# Substitutions in a minibinder against a Bacillales DUF1874 domain-containing protein

Target, a DUF1874 domain-containing protein from Bacillales: MKLALLNSLVMTGAGSYRAKELTLMEAKCLVRAYARVGDVESYIGHASTAIFLSSLLGIPVTVNRQRFRQHRNQPVVCFKLYDRVPEHKELHVQDLKTSAYAFFLLQKIE

Starting binder: NALDNARWVLQEVFSRFPLRSLEFSFSAKTGILIIKLEDENGRYRFTFDLGKGPEAREAAVDEVAARLNQ

This is the structural model for those sequences.
Amino acid sequence: MKLALLNSLVMTGAGSYRAKELTLMEAKCLVRAYARVGDVESYIGHASTAIFLSSLLGIPVTVNRQRFRQHRNQPVVCFKLYDRVPEHKELHVQDLKTSAYAFFLLQKIE
Amino acid sequence: NALDNARWVLQEVFSRFPLRSLEFSFSAKTGILIIKLEDENGRYRFTFDLGKGPEAREAAVDEVAARLNQ
Repeated sequence: MKLALLNSLVMTGAGSYRAKELTLMEAKCLVRAYARVGDVESYIGHASTAIFLSSLLGIPVTVNRQRFRQHRNQPVVCFKLYDRVPEHKELHVQDLKTSAYAFFLLQKIE
Repeated sequence: NALDNARWVLQEVFSRFPLRSLEFSFSAKTGILIIKLEDENGRYRFTFDLGKGPEAREAAVDEVAARLNQ
């Protein structure tokens, strides 16, 4: 089963879901574990976000604008950025406080 | 449609508010979205009928904002 990485929370179908906040360390550990076996799928649509997340998580994050559909029991890690960033600006990990972003684990229960 | 409206509400709530957790369910049969969320101040439950028309989704986000900003 592959882990999906998104830059927003998306309900792709009817059902019941649970999203809980992850610490940065929890997000790193989870995503890196899936990445070690090639089971991370990126649905990050902007290059600046993909570059930032690659640095922050320590794994390659690609740009993918394809539509996502969540399967039951598929883990989804949602990245949330509280500050708006223009598309043409590059973000680096040192440019943001840890309070400027969050990660959530989204699980479809039904 | 009601699913698109529910998706929009959830994205707005997720993006606007610093949340600790979020549980939600949506029934395509009834058009009802149920949201349970927790922030630093407490836990909140909302029930929205998103099959009532296009105005329902904006009203839903406004209600969440009003409750969380108290």

All structures here, and every gain, loss or tie, are computational estimates rather than measurements.

## Round 1: F24->L

The model said F24->L weakened the interface. From the binder's first strand, F24 had rested against target L9, M11, Y17 and L106. Leucine kept the backbone hydrogen bonding to Y17 and still touched M11 and Y17, but lost L9 and L106. It was probably too small to span this hydrophobic patch, and new contacts from the binder's first helix did not compensate.

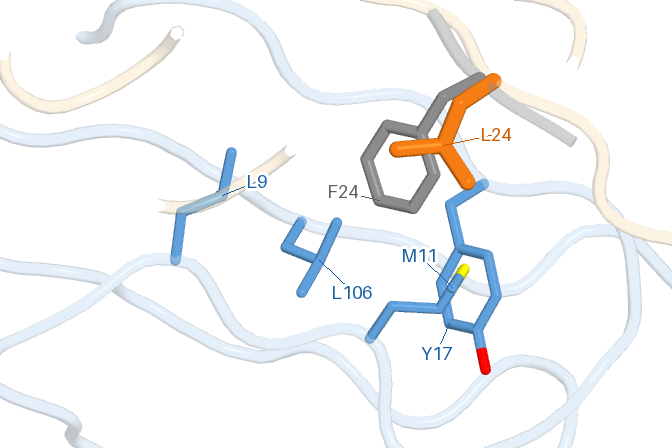
F24->L beside target L9, M11, Y17 and L106, with the old side chain gray, the new one orange and target residues blue. Only one of the repeated predictions is pictured each time, with dashes for its possible hydrogen bonds; some don't hold up in repeat predictions, and the text doesn't count them.

## Round 2: Q11->F + F14->Q

The Q11->F + F14->Q variant was predicted to bind far less tightly than the current lead, still the starting design. In the first helix, F14 had contacted target S8, L9, K80 and F104, and its backbone had hydrogen-bonded to K80. Glutamine retained only the packing against L9 and K80. The ring added at binder position 11 found no stable partner, so it apparently could not stand in for the one removed.

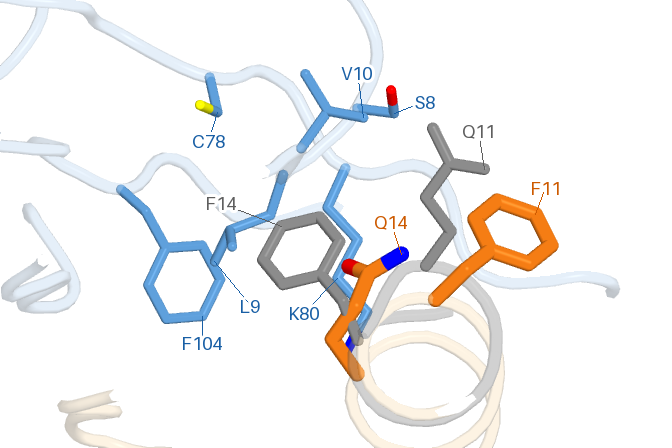
Q11->F + F14->Q with target S8, L9, V10, C78, K80 and F104.

## Round 3: L22->I

Predicted binding for L22->I paralleled the current lead. This strand residue kept its backbone pairing with target A19, while isoleucine added side-chain contact with target L9 and A19. Isoleucine generally suits strands, but the extra packing brought no clear benefit, and L22 stayed.

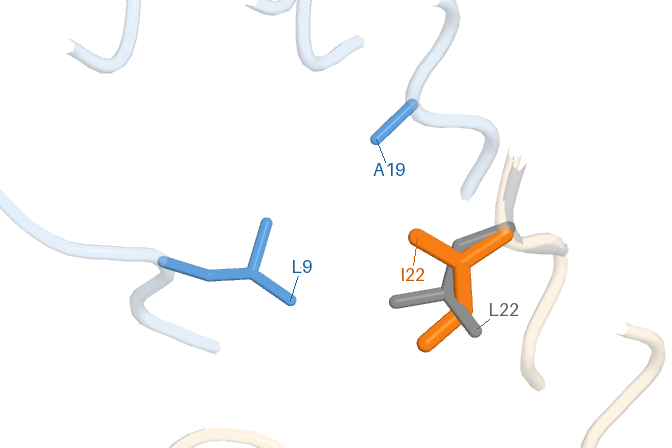
L22->I next to target L9 and A19.

## Round 4: R20->T + L22->H

Swapping in R20->T + L22->H left a much weaker binder in the model. Binder R20 and L22 had paired through their backbones with target E21 and A19. Now the pose shifted: T20 only grazed E21, while H22 gave up A19 to hydrogen-bond with E21 and touch target F104. Binder L10 also lost target M11, and F14 lost its hydrogen bond to target K80. Disturbed strand pairing was a plausible cause, though neither substitution was tested alone.

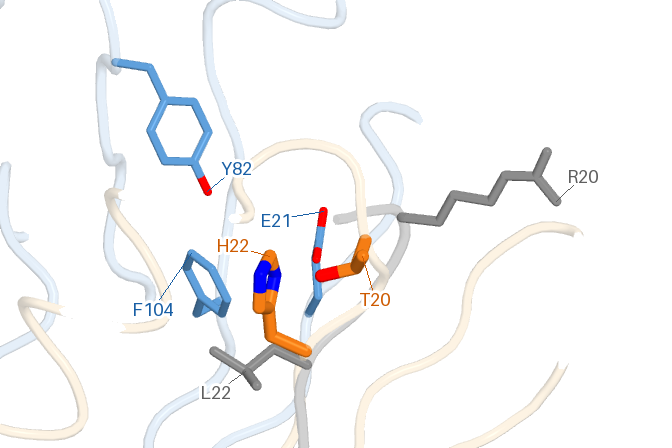
R20->T + L22->H near target E21, Y82 and F104, with the old binder laid onto the new pose.

## Round 5: R20->A

According to the model, R20->A left the interface intact. Alanine made the same backbone pairing with target E21, which suggested that the arginine side chain contributed little and that its removal alone did not explain round 4. The lead was unchanged.

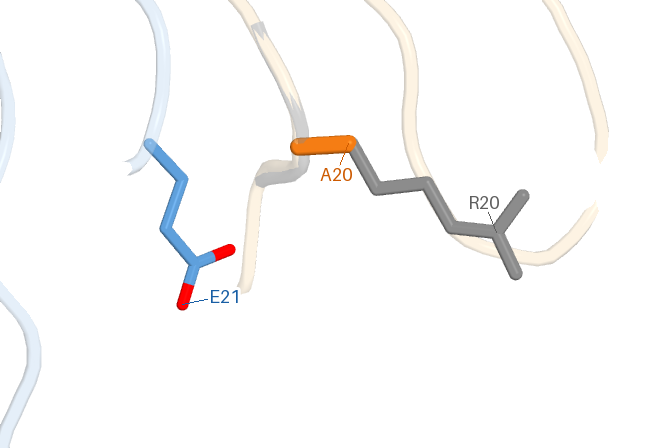
R20->A opposite target E21.

## Round 6: F14->P + F26->L

The F14->P + F26->L variant was expected to bind less tightly than the current lead. Proline, which lacks a backbone NH and fits poorly in helices, held on to target L9 alone. Both binder 14 and the loop residue F17 lost their hydrogen bonds to target K80. On the strand, L26 preserved F26's packing against target M11 and A14 and its pairing with G15, making proline the likelier culprit.

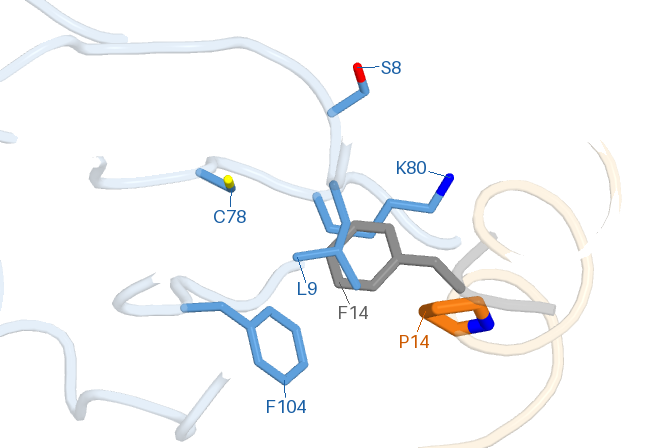
F14->P with target S8, L9, C78, K80 and F104.

## Round 7: L19->Y + F24->I

In predicted binding, L19->Y + F24->I fell far below the current lead. Tyrosine reached from the binder's loop to target F104, which leucine had only brushed. Isoleucine at 24, however, kept just target Y17, losing L9, M11 and L106. As in round 1, a smaller aliphatic side chain seemed unable to cover the ring's patch, though tyrosine's share of the drop was unknown.

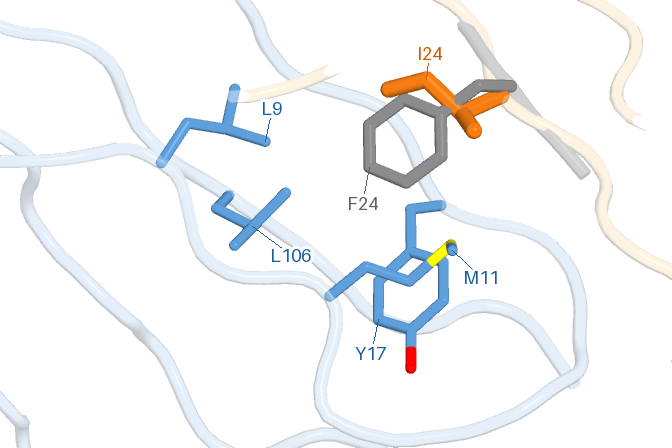
F24->I with target L9, M11, Y17 and L106.

## Round 8: F14->Y

Putting in F14->Y gave an equally good binder by prediction. Tyrosine reproduced the packing against target S8, L9, K80 and F104 and the backbone hydrogen bond to K80. The ring appeared to be what mattered, with the hydroxyl simply tolerated. The lead kept F14.

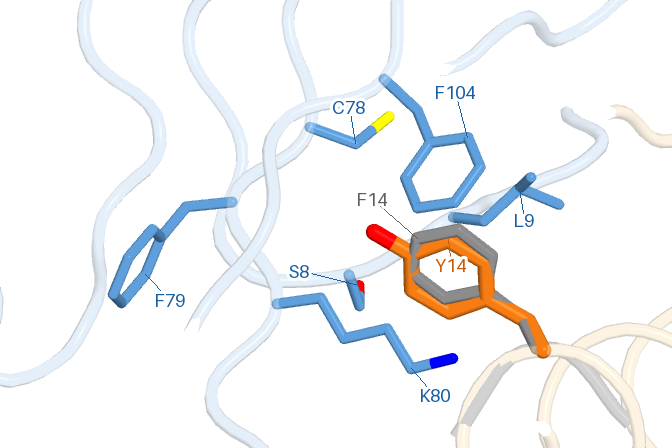
F14->Y among target S8, L9, C78, F79, K80 and F104.

## Round 9: E23->Q

The model said E23->Q preserved the strength of the interface. On the binder's strand, E23 had both leaned on target R18 and formed a salt bridge with it. Neutral glutamine kept only the packing, so the salt bridge looked dispensable. The substitution was not carried forward.

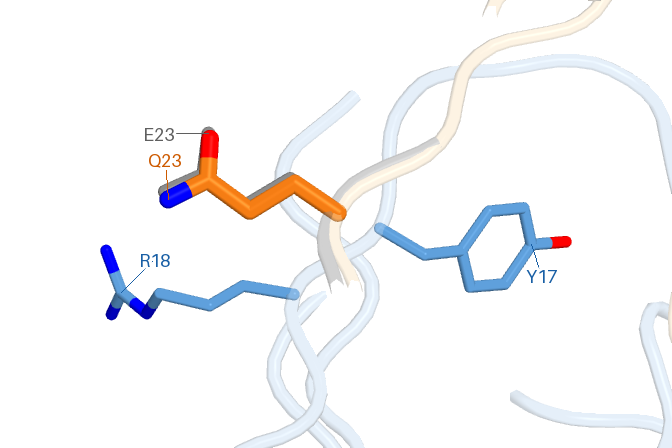
E23->Q beside target Y17 and R18.

## Round 10: L19->K + F24->L

The L19->K + F24->L variant was computed to bind much less tightly than the current lead. K19 gained a backbone hydrogen bond to target E21, but L24's packing shrank to target M11, and binder F14 lost target S8 and K80. The drop exceeded that of F24->L alone, suggesting that lysine in this loop added to the damage.

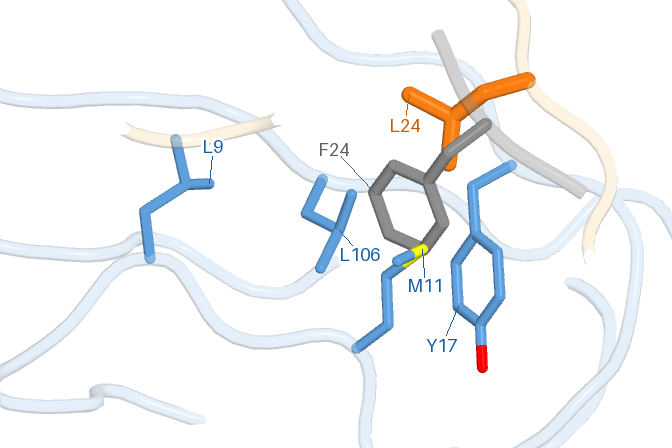
F24->L with target L9, M11, Y17 and L106.

## Round 11: R7->G + F24->L

Modelled binding for R7->G + F24->L badly underperformed the current lead. From the first helix, R7 had hydrogen-bonded to the backbone of target M11. Glycine could not replace that side chain and may also have loosened the helix. L24 kept only its backbone pairing with target Y17, and binder L10 came off target M11. Since this was worse than F24->L alone, R7 probably mattered.

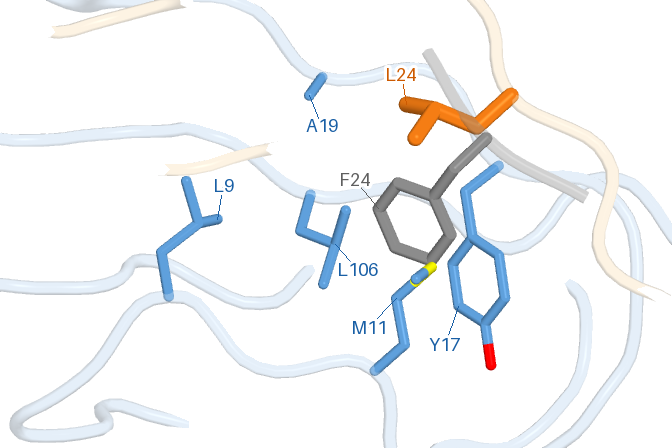
F24->L near target L9, M11, Y17, A19 and L106.

## Round 12: F17->E

Swapping in F17->E left predicted affinity about the same. This binder loop residue hydrogen-bonded to target K80 through its backbone, and glutamate did likewise, without forming a salt bridge to the lysine. The lead retained F17.

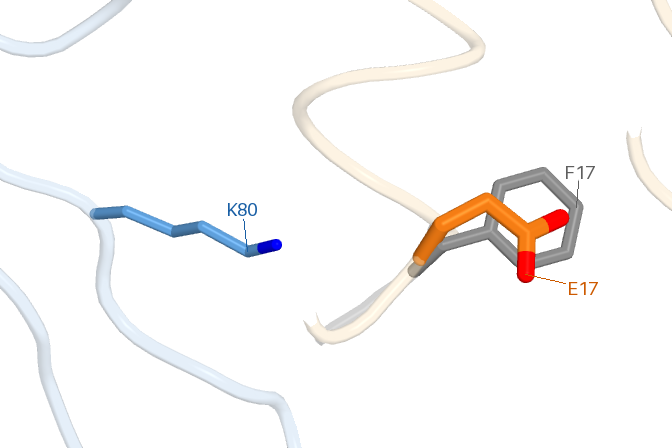
F17->E next to target K80.

## Round 13: F14->E + F24->I

The model said F14->E + F24->I greatly weakened the interface. E14 formed a salt bridge with target K80 and still touched L9, but lost S8, F104 and the backbone hydrogen bond. I24 contacted target M11 and Y17 without reaching L9 or L106. The new charge pair apparently could not make up for two missing aromatic rings.

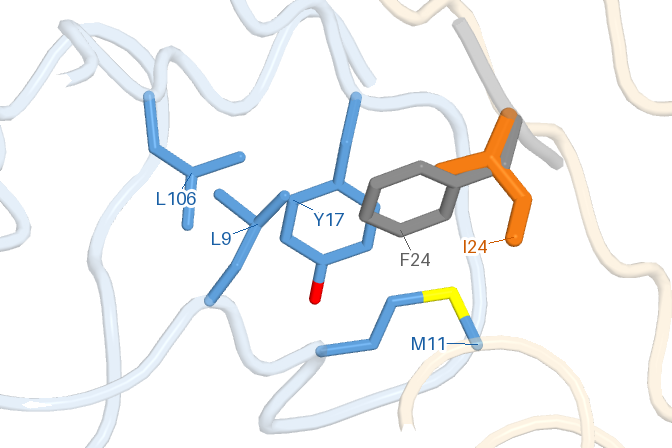
F24->I against target L9, M11, Y17 and L106.

## Round 14: F24->L + F26->D

The F24->L + F26->D variant was expected to bind far more weakly than the current lead. Both residues kept their backbone pairing, with target Y17 and G15 respectively, but L24 packed only against target M11, and D26 lost both M11 and A14. A short, charged side chain likely suited that nonpolar surface poorly, compounding the cost of F24->L.

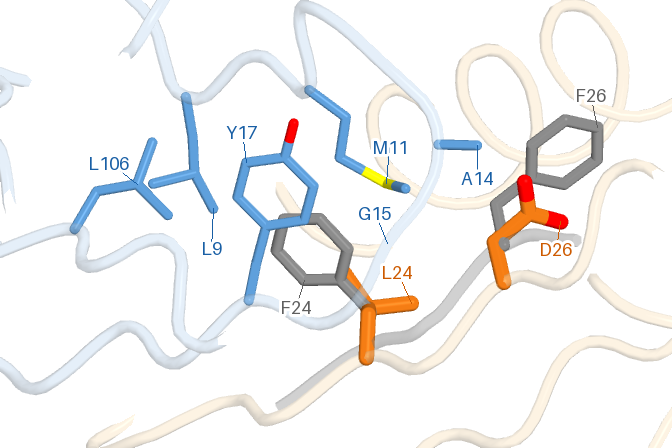
F24->L + F26->D with target L9, M11, A14, G15, Y17 and L106.

## Round 15: F17->L

Computed binding for F17->L matched the current lead, and the backbone hydrogen bond to target K80 survived. With aromatic, acidic and aliphatic residues all performing alike, binder position 17 seemed to act through its main chain. F17 stayed.

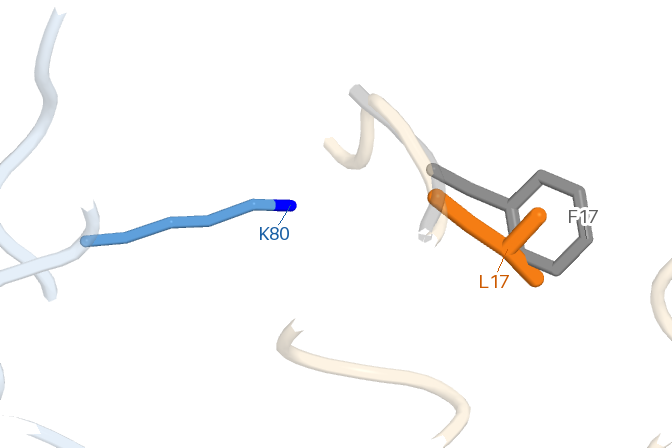
F17->L beside target K80.

## Round 16: S15->Y + F26->R

Introducing S15->Y + F26->R produced a much weaker predicted binder. In the helix, S15 had hardly reached target K80, whereas tyrosine lay against target S8 and K80 and hydrogen-bonded to the backbone of N7. R26 kept target M11 and G15 but lost A14. Charge at binder 26 may again have been unfavorable, although the contacts did not readily explain so large a drop.

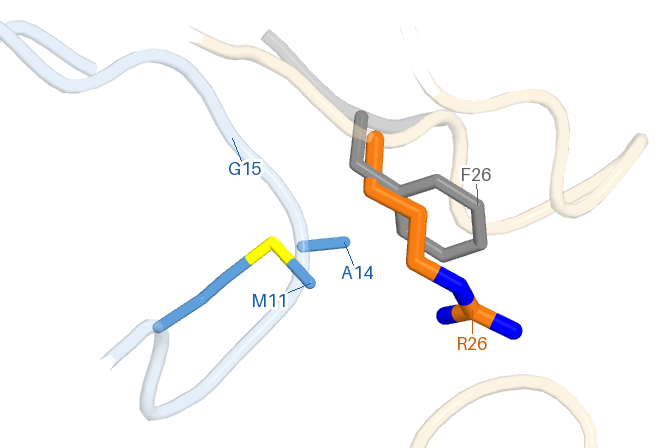
F26->R with target M11, A14 and G15.

## Round 17: F14->W + S15->R

The model said F14->W + S15->R strengthened the interface, and this became the current lead. Tryptophan kept all of F14's contacts and extended to target C78 and F79. R15 only skimmed target K80 and Y82. Along the same helix, binder R7 added packing against target M11 and a hydrogen bond to the T12 backbone, and Q11 bonded to the backbone of target L9. Fuller coverage by the larger ring was the likeliest explanation, but the two substitutions were never separated.

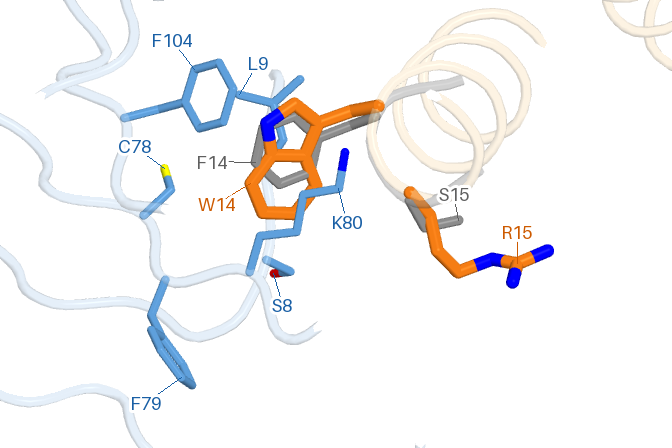
F14->W + S15->R with target S8, L9, C78, F79, K80 and F104.

## Round 18: E23->D

Added to that lead, E23->D was predicted to bind more tightly still and was kept. The shorter aspartate continued to pack against target R18 but lost the salt bridge. This agreed with round 9 that the bridge was unnecessary, though the contacts did not explain the gain.

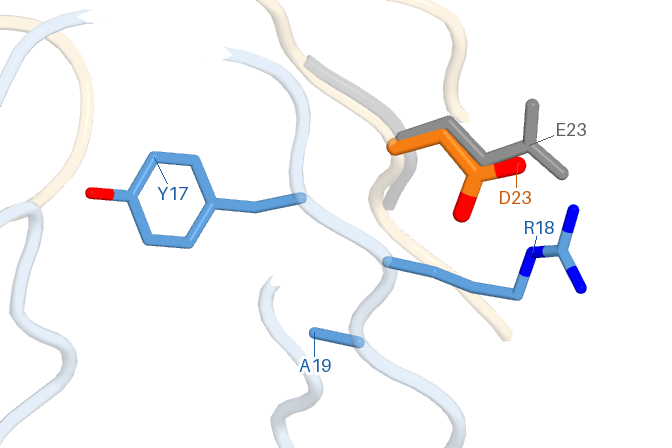
E23->D beside target Y17, R18 and A19.

## The resulting design

The best design overall carried F14->W + S15->R + E23->D. It was predicted to bind better than the starting design, with a confidently modelled interface.

Final binder: NALDNARWVLQEVWRRFPLRSLDFSFSAKTGILIIKLEDENGRYRFTFDLGKGPEAREAAVDEVAARLNQ

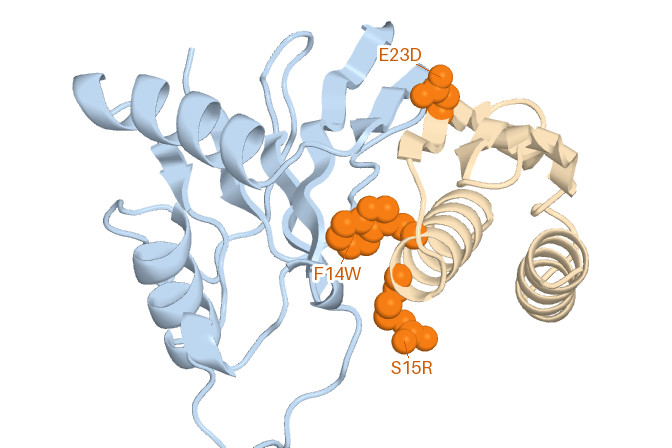
The whole final complex, with the target pale blue, the binder pale orange and side chains that differ from the start as orange spheres.

## What this target wants from a binder

The predictions favored two aromatic anchors. Binder position 14 did best with a large ring against target S8, L9, C78, F79, K80 and F104: phenylalanine and tyrosine were equivalent, and tryptophan, together with R15, did better. Position 24 favored phenylalanine across target L9, M11, Y17 and L106. Around target M11, the favored designs also kept binder L10, a hydrophobic residue at 26, and R7 for hydrogen bonding to the target backbone.

Those designs preserved the backbone pairing of binder 20, 22, 24 and 26 with target E21, A19, Y17 and G15. Side chains at 17 and 20 were more forgiving, and 22 accepted isoleucine. Position 23 did best with aspartate and needed no salt bridge. Binder R15 ended up near the like-charged target R84, so it should not be assumed helpful by itself.

The predictions argued against shrinking the ring at 24 and against substitutions that disturbed the strand pairing. On the less direct evidence of paired substitutions, they also disfavored nonaromatic residues at 14, charge at 26, glycine at 7 and lysine at 19.